# A nanobody at the surface of HypA

The target is hydrogenase maturation factor HypA from *Thermodesulfobium*. All structures and outcomes here come from computation, and no affinity has been measured.

Target sequence: MHEASIVQEIIDITTEQAKQNNAHKILEVEITVGAGAMIETDLLASAFDIMKGETMLEEAVLKINKVNLKLHCLNCGKISESDKMVSMECPYCHSFETIIESGREMLINKIIAE

Starting nanobody, numbered sequentially rather than by an antibody scheme: QVQLVESGGGLVQAGGSLRLSCAVSGRTFGIELMGWFRQAPGKEREFVATIYVSDGRILYADSVKGRFTISRDTAKNMVFLQMNSLKIEDTALYYCAVLGPDSSRYRLRPGQRLYWGQGTQVTVSS

Folding the sequences together gives this model.
Amino acid sequence: MHEASIVQEIIDITTEQAKQNNAHKILEVEITVGAGAMIETDLLASAFDIMKGETMLEEAVLKINKVNLKLHCLNCGKISESDKMVSMECPYCHSFETIIESGREMLINKIIAE
Amino acid sequence: QVQLVESGGGLVQAGGSLRLSCAVSGRTFGIELMGWFRQAPGKEREFVATIYVSDGRILYADSVKGRFTISRDTAKNMVFLQMNSLKIEDTALYYCAVLGPDSSRYRLRPGQRLYWGQGTQVTVSS
């Protein structure tokens, strides 16, 4: 499952960082997920709640910071913003000559541990 | 990371010319696209011109076609914008931009991001 592999990576990275800082328990992990990352955040959160048991994250809260997809069209010059990934097509001129300014991020922002 | 420094802006009379330069430094491996955008007061930033790194394909905004020419110096990691036949409507803050790899330390996925310079002001007067 796509979401499960992401959760496992979150567990692995955050556990390694906590151990390097002599922590024994993780209380919070905050991640940024862009609309263009094609991730169902509800499924990701559910997978996290299931998989965190018997880990350093057993009592942790996952916070998901969603960011919009922001496209620049290189044909008509207009900018579009969306809270979901529909296509790379400019909604104004229908050109596929677009670039993503932001909204494909998937990264860990913050770890709170003790 | 990637750093962008623009130069060459200034005050010029309508009909005149300017050449903008952008020095691209830092970790430049994997850049897909380089270009210029501009932002006039009270308006959103808009596309001006870009070059694709892989094949050299160039795109221009309709408003600048035939007047502006984008070019690059691959050896020096520089990108240029030659602006001819300038109009008052070309007055804006001009930004150099590159689309390249996101090097965030705790990235869960490979990704790209758009990097921006600080901008150089171009003011066209009558």
């Amino acid at each position: 499952m796509h979401e499960a592999s992401i959760v496992q990576e979150i567990i692995d990275i955050t556990t390694e960082q906590a151990k390097q800082n002599n922590a024994h328990k993780i209380l919070e992990v905050e991640i940024t997920v862009g609309a263009g990352a094609m991730i169902e955040t509800d499924l990701l959160a559910s997978a996290f709640d299931i998989m965190k048991g018997e880990t350093m994250l057993e009592e942790a809260v996952l916070k998901i910071n969603k960011v919009n997809l922001k496209l620049h069209c290189l044909n008509c010059g207009k900018i579009s913003e969306s809270d979901k990934m529909v296509s790379m097509e400019c909604p104004y001129c229908h050109s596929f000559e677009t670039i993503i300014e932001s909204g494909r991020e998937m990264l860990i922002n913050k770890i709170i541990a003790e | 990371q990637v750093q962008l420094v623009e130069s060459g802006g200034g005050l010029v009379q309508a009909g005149g010319s300017l050449r903008l330069s952008c020095a691209v430094s830092g970790r430049t491996f994997g850049i897909e696209l380089m270009g210029w955008f501009r932002q006039a007061p009270g308006k959103e930033r808009e596309f001006v011109a870009t070059i694709y790194v892989s094949d050299g394909r160039i795109l221009y905004a309709d408003s600048v076609k035939g007047r502006f020419t984008i070019s690059r110096d691959t050896a020096k990691n520089m990108v240029f914008l030659q602006m001819n036949s300038l109009k008052i409507e070309d007055t804006a803050l001009y930004y150099c931009a590159v689309l390249g790899p996101d090097s965030s330390r705790y990235r869960l996925r490979p990704g790209q991001r758009l990097y921006w310079g600080q901008g150089t002001q171009v003011t066209v007067s009558s």

The nanobody starts with CDR3 lying along a target strand, Met106 to Ile108, and against the helix bearing Glu9, Ile10, Ile13 and Gln17. Further along the loop, binder Leu114 meets target Ile99 and Glu101. CDR2 faces target Leu74 and Glu97, while the framework's Phe37, Phe47 and Trp116 cover the region around target His72 and Leu74.

## Y106W

Binder Tyr106, in CDR3, lies against target Ile13, Gln17 and Ile108. It hydrogen-bonds to Gln17 and pairs its backbone with that of Ile108.

Tryptophan is expected to enhance affinity, and this becomes the best design so far. The Gln17 hydrogen bond goes, as does binder Trp116's contact with target His72, but the backbone pairing holds and the indole also reaches target Asn109 and Ile111. Wider coverage of an isoleucine-rich surface probably outweighs the lost bond.

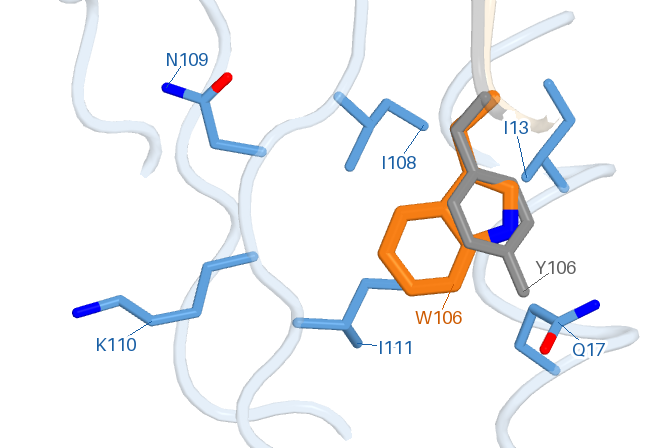
Y106W near target Ile13, Gln17, Ile108 and Ile111, with the old side chain gray, the new one orange and target residues blue. These views use one predicted model apiece and draw its polar contacts as dashes; only those that persist from model to model count as bonds in the text.

## L108A

Binder Leu108, also in CDR3, nestles between Glu9 and Ile10 of the target helix and Met106, Leu107 and Ile108 of the strand. Its backbone hydrogen-bonds to that of Met106.

The alanine design ranks far lower and is dropped. The model can no longer place the nanobody reliably. Alanine could make the same backbone bond, so the likely loss is the nonpolar bulk between helix and strand.

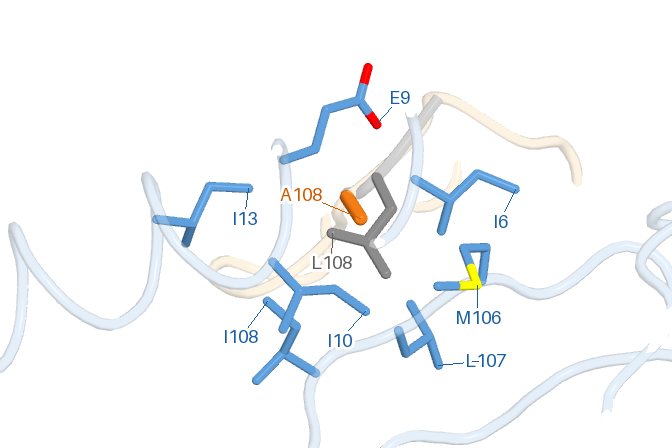
L108A among target Glu9, Ile10, Ile13, Met106 and Ile108.

## L59I/R107L/L108Y

Binder Leu59, in CDR2, contacts target Leu74 and Glu97. In CDR3, Arg107 grazes target Ile13, Met106 and Leu107, while Leu108 sits between helix and strand.

This design is much less likely to bind, by the model, and is discarded. No dependable pose emerges. Tyrosine may be too large for the leucine's space, but the three edits cannot be judged separately.

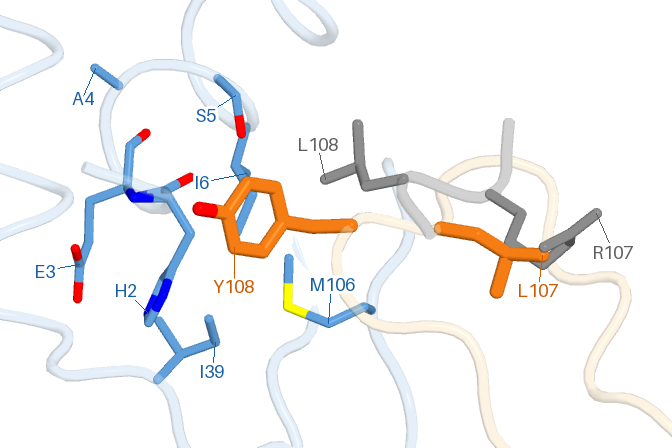
L108Y and R107L, laid onto the earlier design's pose, near target Ile6, Ile39 and Met106.

## R57Y

Binder Arg57, in CDR2, forms a salt bridge with Glu97 in a target loop.

Tyrosine comes out behind in the prediction, so arginine stays. The ring finds no lasting partner, and binder Tyr52 loses its own hydrogen bond to Glu97, although binder Trp116 regains target His72. A bulky aromatic may disturb this part of CDR2; the result does not show that the salt bridge itself is needed.

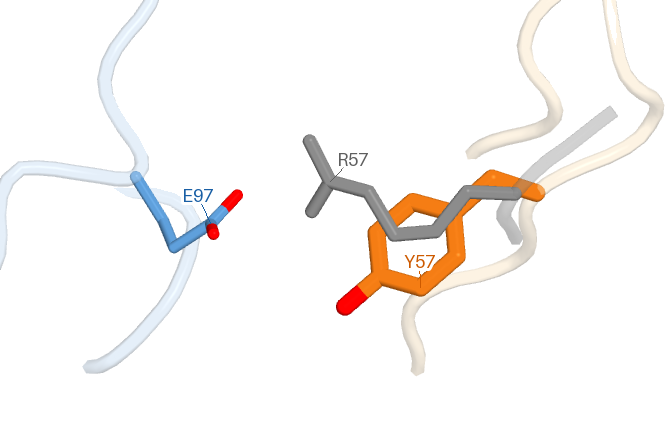
R57Y beside target Glu97.

## R105T/R109N/L114Y

All three edits fall in CDR3. Binder Arg105 brushes target Gln17 and Gln20. Arg109 touches target Ala37 and Met106 and hydrogen-bonds to the Ala37 backbone, while Leu114 rests against target Ile99 and Glu101.

The combination underperforms badly in silico and is set aside. Its placement on the target is uncertain, leaving no contacts from which to apportion blame.

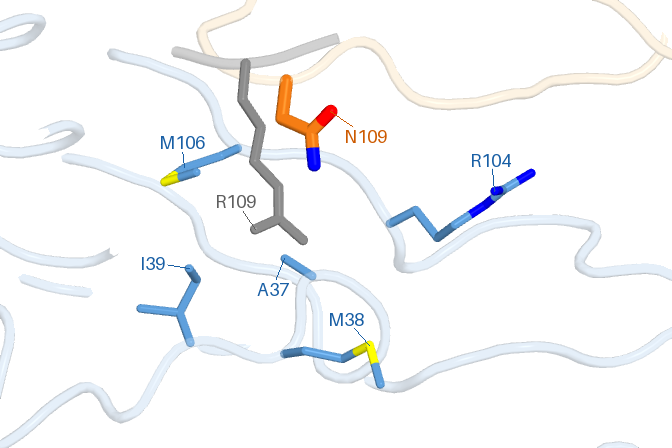
R109N near target Ala37, Arg104 and Met106.

## L59H/R113K

Binder Leu59 lies against target Leu74 and Glu97, whereas Arg113, in CDR3, has no regular partner on the target.

The pair ranks higher, and both edits are kept. His59 touches the same residues, Lys113 stays free, and binder Trp106 loses contact with target Asn109. Histidine may suit a spot that is partly nonpolar and partly acidic, but the contacts do not explain the gain or assign it to either edit.

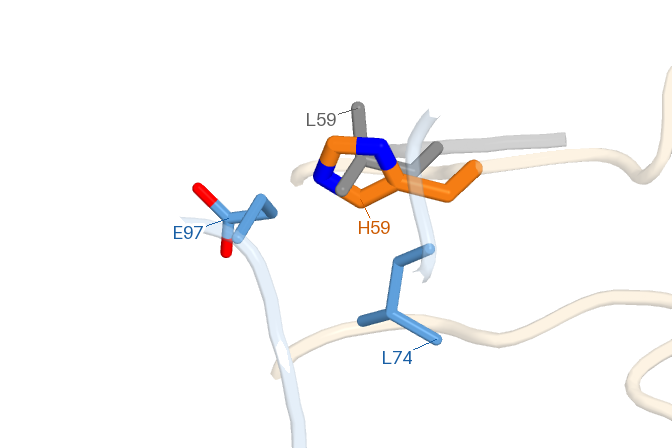
L59H beside target Leu74 and Glu97.

## R109N

In the best design so far, binder Arg109 leans against target Met106.

Asparagine is expected to reduce affinity and is not adopted here. Asn109 keeps the Met106 contact and adds hydrogen bonds to the backbone of target Arg104 and Met106, while binder Arg107 gains contact with target Glu105. These additions do not account for the decline: extra hydrogen bonds need not improve a prediction.

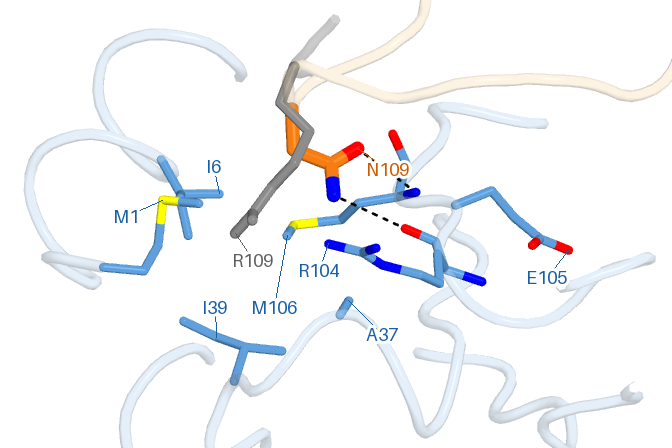
R109N near target Arg104, Glu105 and Met106.

## W106F/L108G/L114S

Binder Trp106 covers target Ile13, Gln17, Ile108 and Ile111. Leu108 fills the space between helix and strand, and Leu114 meets target Ile99 and Glu101.

The design falls far behind in the prediction and goes no further. The model finds no convincing arrangement for the pair. All three side chains shrink, so a combined loss of nonpolar surface is a plausible cause.

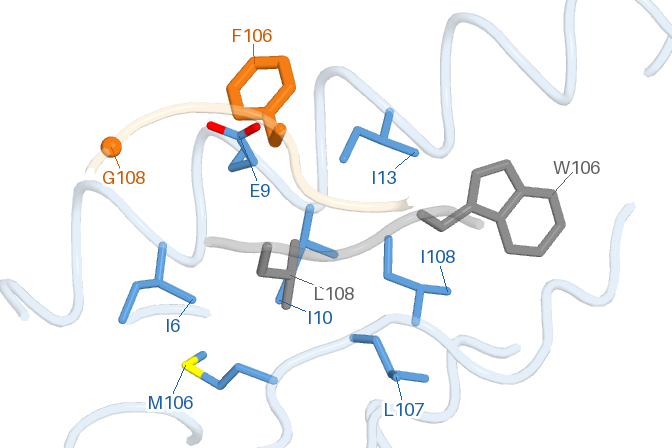
W106F and L108G, laid onto the earlier design's pose, near target Ile10, Ile13, Met106 and Ile108.

## L33F/R57Y/R107I

Binder Leu33, in CDR1, lightly touches target Leu74 and Ile99. Arg57 makes its salt bridge with target Glu97, and Arg107 skims target Ile13, Met106 and Leu107.

This set ranks much lower and is rejected, with no reliable pose to inspect. R57Y alone cost less on an earlier design, which suggests that the other edits add to the damage.

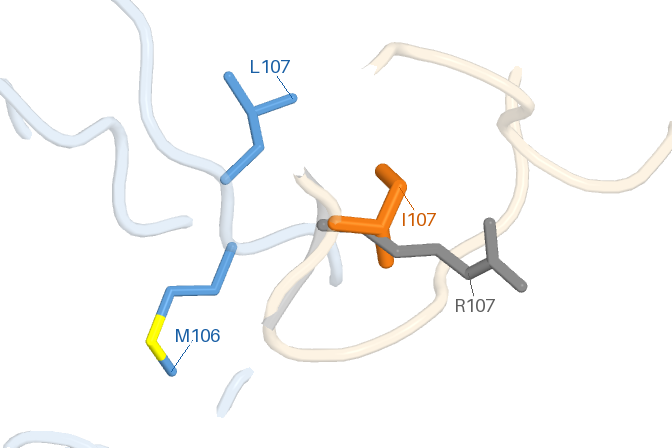
R107I beside target Met106 and Leu107.

## G56D/P101T/R109N

Neither binder Gly56, in CDR2, nor Pro101, in CDR3, makes a persistent target contact. Arg109 lies against target Met106.

Together these edits outperform the best design so far in silico, and all are carried forward. Asn109 again bonds to the backbone of target Arg104 and Met106, and also touches Glu105. Binder Leu99 gains contact with target Ile99, binder Lys113 with target Glu105, and binder Arg105 forms a salt bridge with target Glu16.

R109N alone lost on this same background, so G56D, P101T or both make the difference. Neither new residue engages the target, which points to an indirect effect, perhaps on loop shape.

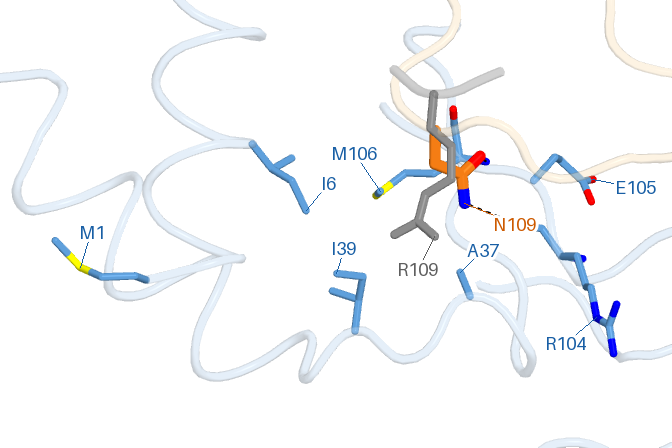
R109N near target Ala37, Arg104, Glu105 and Met106.

## L108K

Binder Leu108 still contacts target Glu9, Ile10, Met106, Leu107 and Ile108.

Lysine is expected to reduce affinity sharply, and leucine remains. The complex loses its well-defined pose. Although target Glu9 offers an opposite charge, the site is mostly nonpolar, and burying an ammonium group there is probably costly.

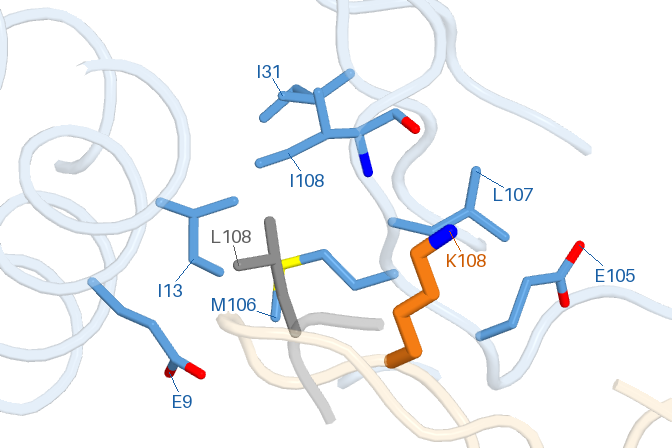
L108K, laid onto the earlier design's pose, near target Glu9, Ile13, Met106 and Ile108.

## L108T

This edit replaces the same binder leucine, wedged between target Ile10 and the Met106 to Ile108 strand.

With threonine, the nanobody is far less likely to bind, by the model, and the edit is abandoned. Again no trustworthy pose appears. Threonine is short, polar and branched near the backbone, so it probably cannot fill the space as leucine does.

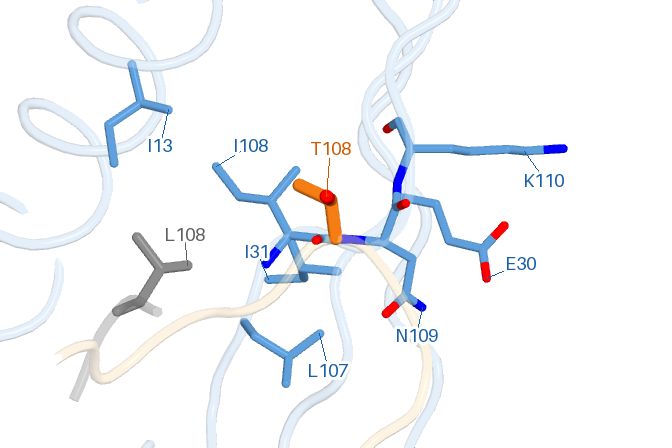
L108T, laid onto the earlier design's pose, near target Ile13, Leu107 and Ile108.

## L114Q

Binder Leu114 lies against target Ile99 and Glu101, and now also pairs its backbone with that of Glu101.

Glutamine underperforms by a wide margin in silico and is not retained. The model is unsure where the nanobody sits. Since glutamine is close to leucine in size, the likely problem is a polar amide where hydrocarbon met target Ile99.

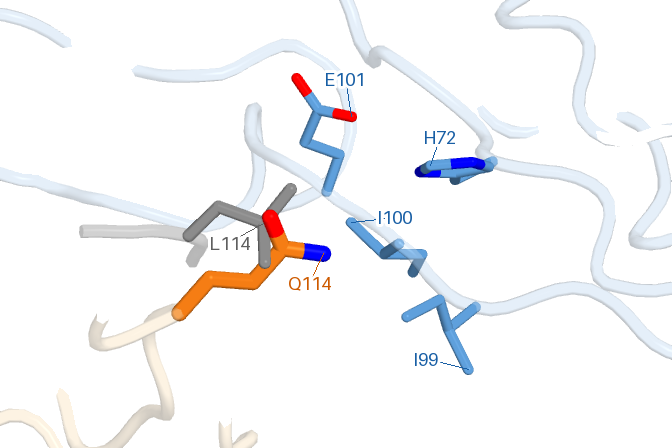
L114Q near target His72, Ile99 and Glu101.

## R57V

Binder Arg57 still holds its salt bridge to target Glu97.

Valine comes out ahead in the prediction and joins the best design so far. The salt bridge disappears and Val57 makes no consistent target contact, so the contacts do not explain the gain. A compact side chain may suit CDR2 better than arginine or tyrosine, though tyrosine was tried before the neighboring positions 56 and 59 changed.

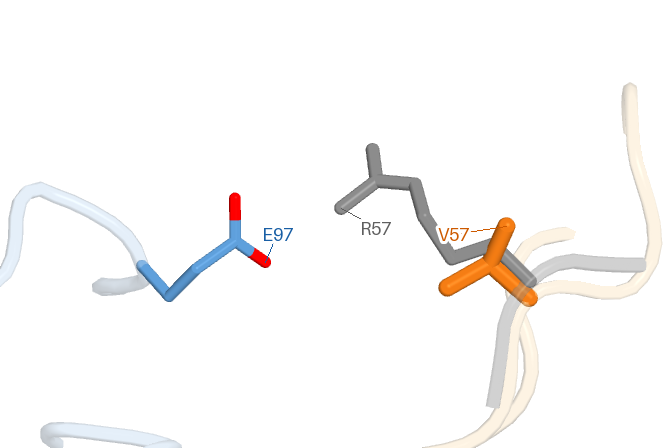
R57V beside target Glu97.

## W106Y/N109I

Binder Trp106 spans target Ile13, Gln17, Ile108 and Ile111. Asn109 touches target Glu105 and Met106 and hydrogen-bonds to the backbone of Arg104 and Met106.

This design ranks lower, and both edits are left behind. Tyr106 recovers the Gln17 hydrogen bond but misses Ile111. Ile109 touches target Ala37 and Met106 without asparagine's hydrogen bonds. Binder Leu33 and Leu99 also let go of target Ile99, and binder Lys113 of target Glu105. The result fits the earlier preference for tryptophan, though either edit may contribute.

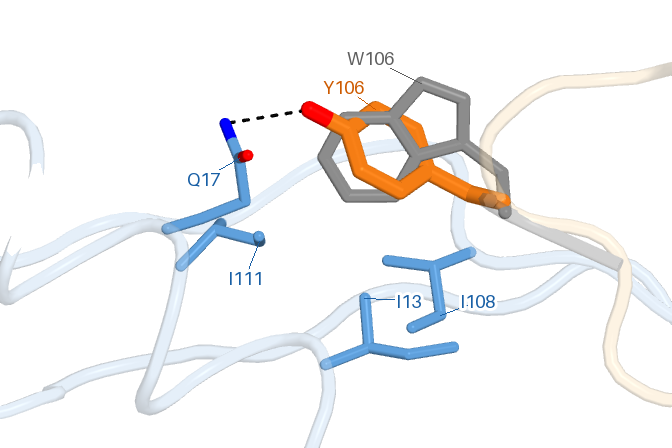
W106Y near target Ile13, Gln17, Ile108 and Ile111.

## R107L

Binder Arg107 makes only glancing contact with target Glu9, Ile13, Met106 and Leu107.

Leucine is expected to reduce affinity greatly, so arginine is retained. The new side chain settles against target Leu107, but binder Asn109 loses its hold on target Arg104 and Glu105. A salt bridge between framework Glu44 and target Lys70 also goes. Arginine may help position CDR3 despite its light contacts, which would fit the poor showing of both combinations that replaced it.

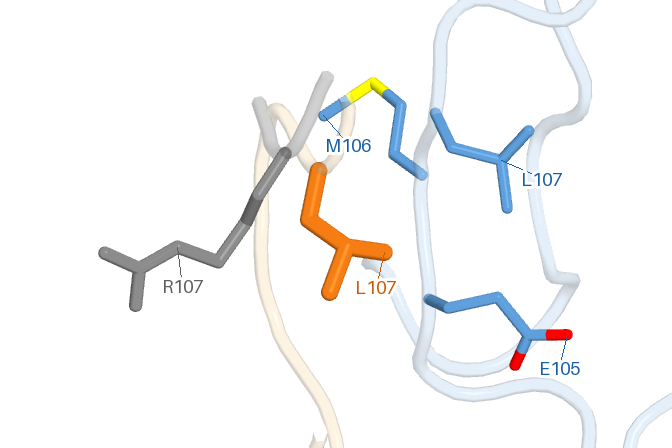
R107L near target Glu105, Met106 and Leu107.

## H59Q/D102P

Binder His59 touches target Leu74 and by now hydrogen-bonds to Glu97. Asp102, in CDR3, just reaches target Leu107.

The pair comes out far behind in the prediction and is discarded. Gln59 only grazes Leu74 and Glu97, and Pro102 has no lasting target contact. Binder Tyr52 leaves target Leu74, and binder Glu44 leaves target Lys70 and Ile79. Losing the histidine ring or constraining CDR3 with proline could each be responsible.

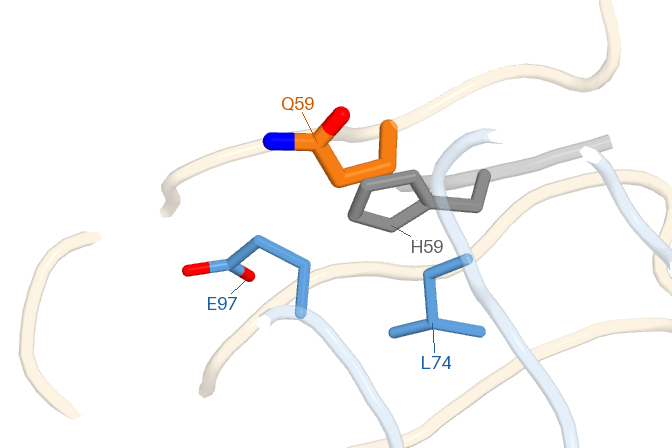
H59Q beside target Leu74 and Glu97.

## L114K

Binder Leu114 sits against target Ile99 and Glu101, with its backbone bonded to that of Glu101.

The lysine design is much less likely to bind, by the model, and is dropped. It has no well-supported pose despite the chance of pairing with Glu101. As with glutamine, a polar tip seems a poor substitute for leucine's compact hydrocarbon.

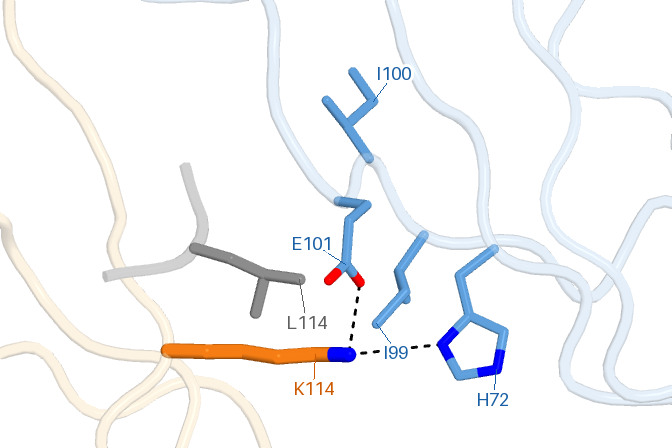
L114K near target His72, Ile99 and Glu101.

## Y52L

Binder Tyr52, in CDR2, rests against target Leu74.

Leucine ranks far lower, so tyrosine stays. Leu52 keeps no regular target contact, binder Leu33 and Leu99 lose target Ile99, and binder Glu44 loses its salt bridge with target Lys70. The aromatic ring probably supplies reach that helps seat this whole face of the nanobody.

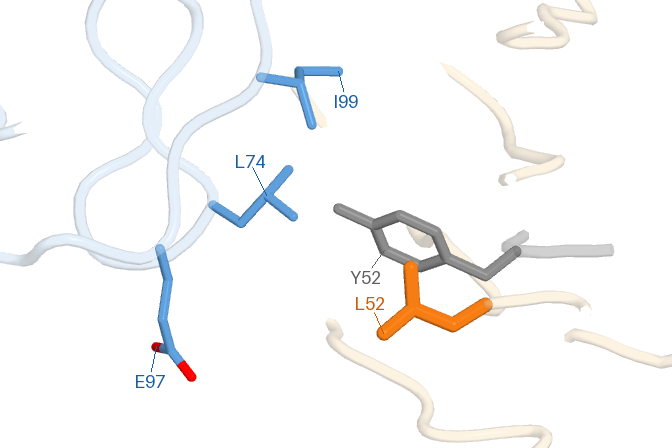
Y52L near target Leu74, Glu97 and Ile99.

## The best design overall

The best design is the one completed by R57V. It carries G56D/R57V/L59H/P101T/Y106W/R109N/R113K, ranks far higher than the start and has a confidently predicted interface.

Final sequence: QVQLVESGGGLVQAGGSLRLSCAVSGRTFGIELMGWFRQAPGKEREFVATIYVSDDVIHYADSVKGRFTISRDTAKNMVFLQMNSLKIEDTALYYCAVLGTDSSRWRLNPGQKLYWGQGTQVTVSS

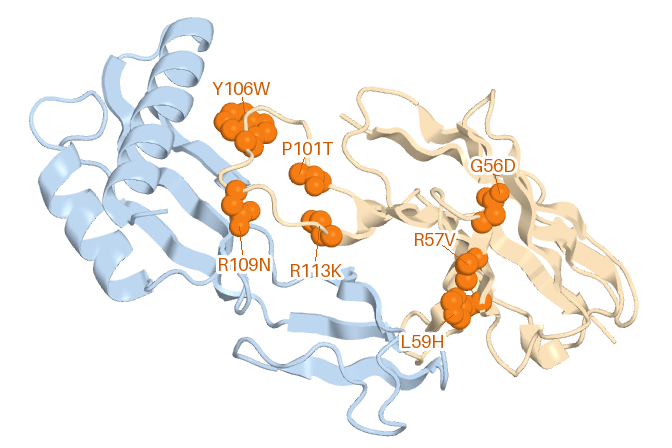
The final complex, with the target pale blue, the binder pale orange and side chains that differ from the start as orange spheres.

## What HypA asks of a binder

The predictions favor a CDR3 that pairs its backbone with target Ile108, Met106 and Glu101 while covering the nonpolar surfaces alongside. Binder position 108 calls for leucine between helix and strand, and position 114 for leucine against target Ile99. Every design that replaces either ranks far lower, and lysine fails at both despite nearby glutamates. At binder position 106, tryptophan is preferred to tyrosine, probably for its reach to target Ile111.

Around target Leu74 and Glu97, the predictions favor binder Tyr52 and accommodate His59, which arrived with R113K. Position 57 does well with valine and needs no salt bridge in the final context. The framework completes the interface, with Phe37 against target His72, Phe47 against Leu74 and Glu44 paired with Lys70.

Binder Asn109 bonds to the target backbone, but its design comes out ahead only with G56D/P101T included. The predictions argue against small, polar or charged replacements for the two leucines, against trading Tyr52 for leucine, and against making the lightly engaged binder Arg107 hydrophobic.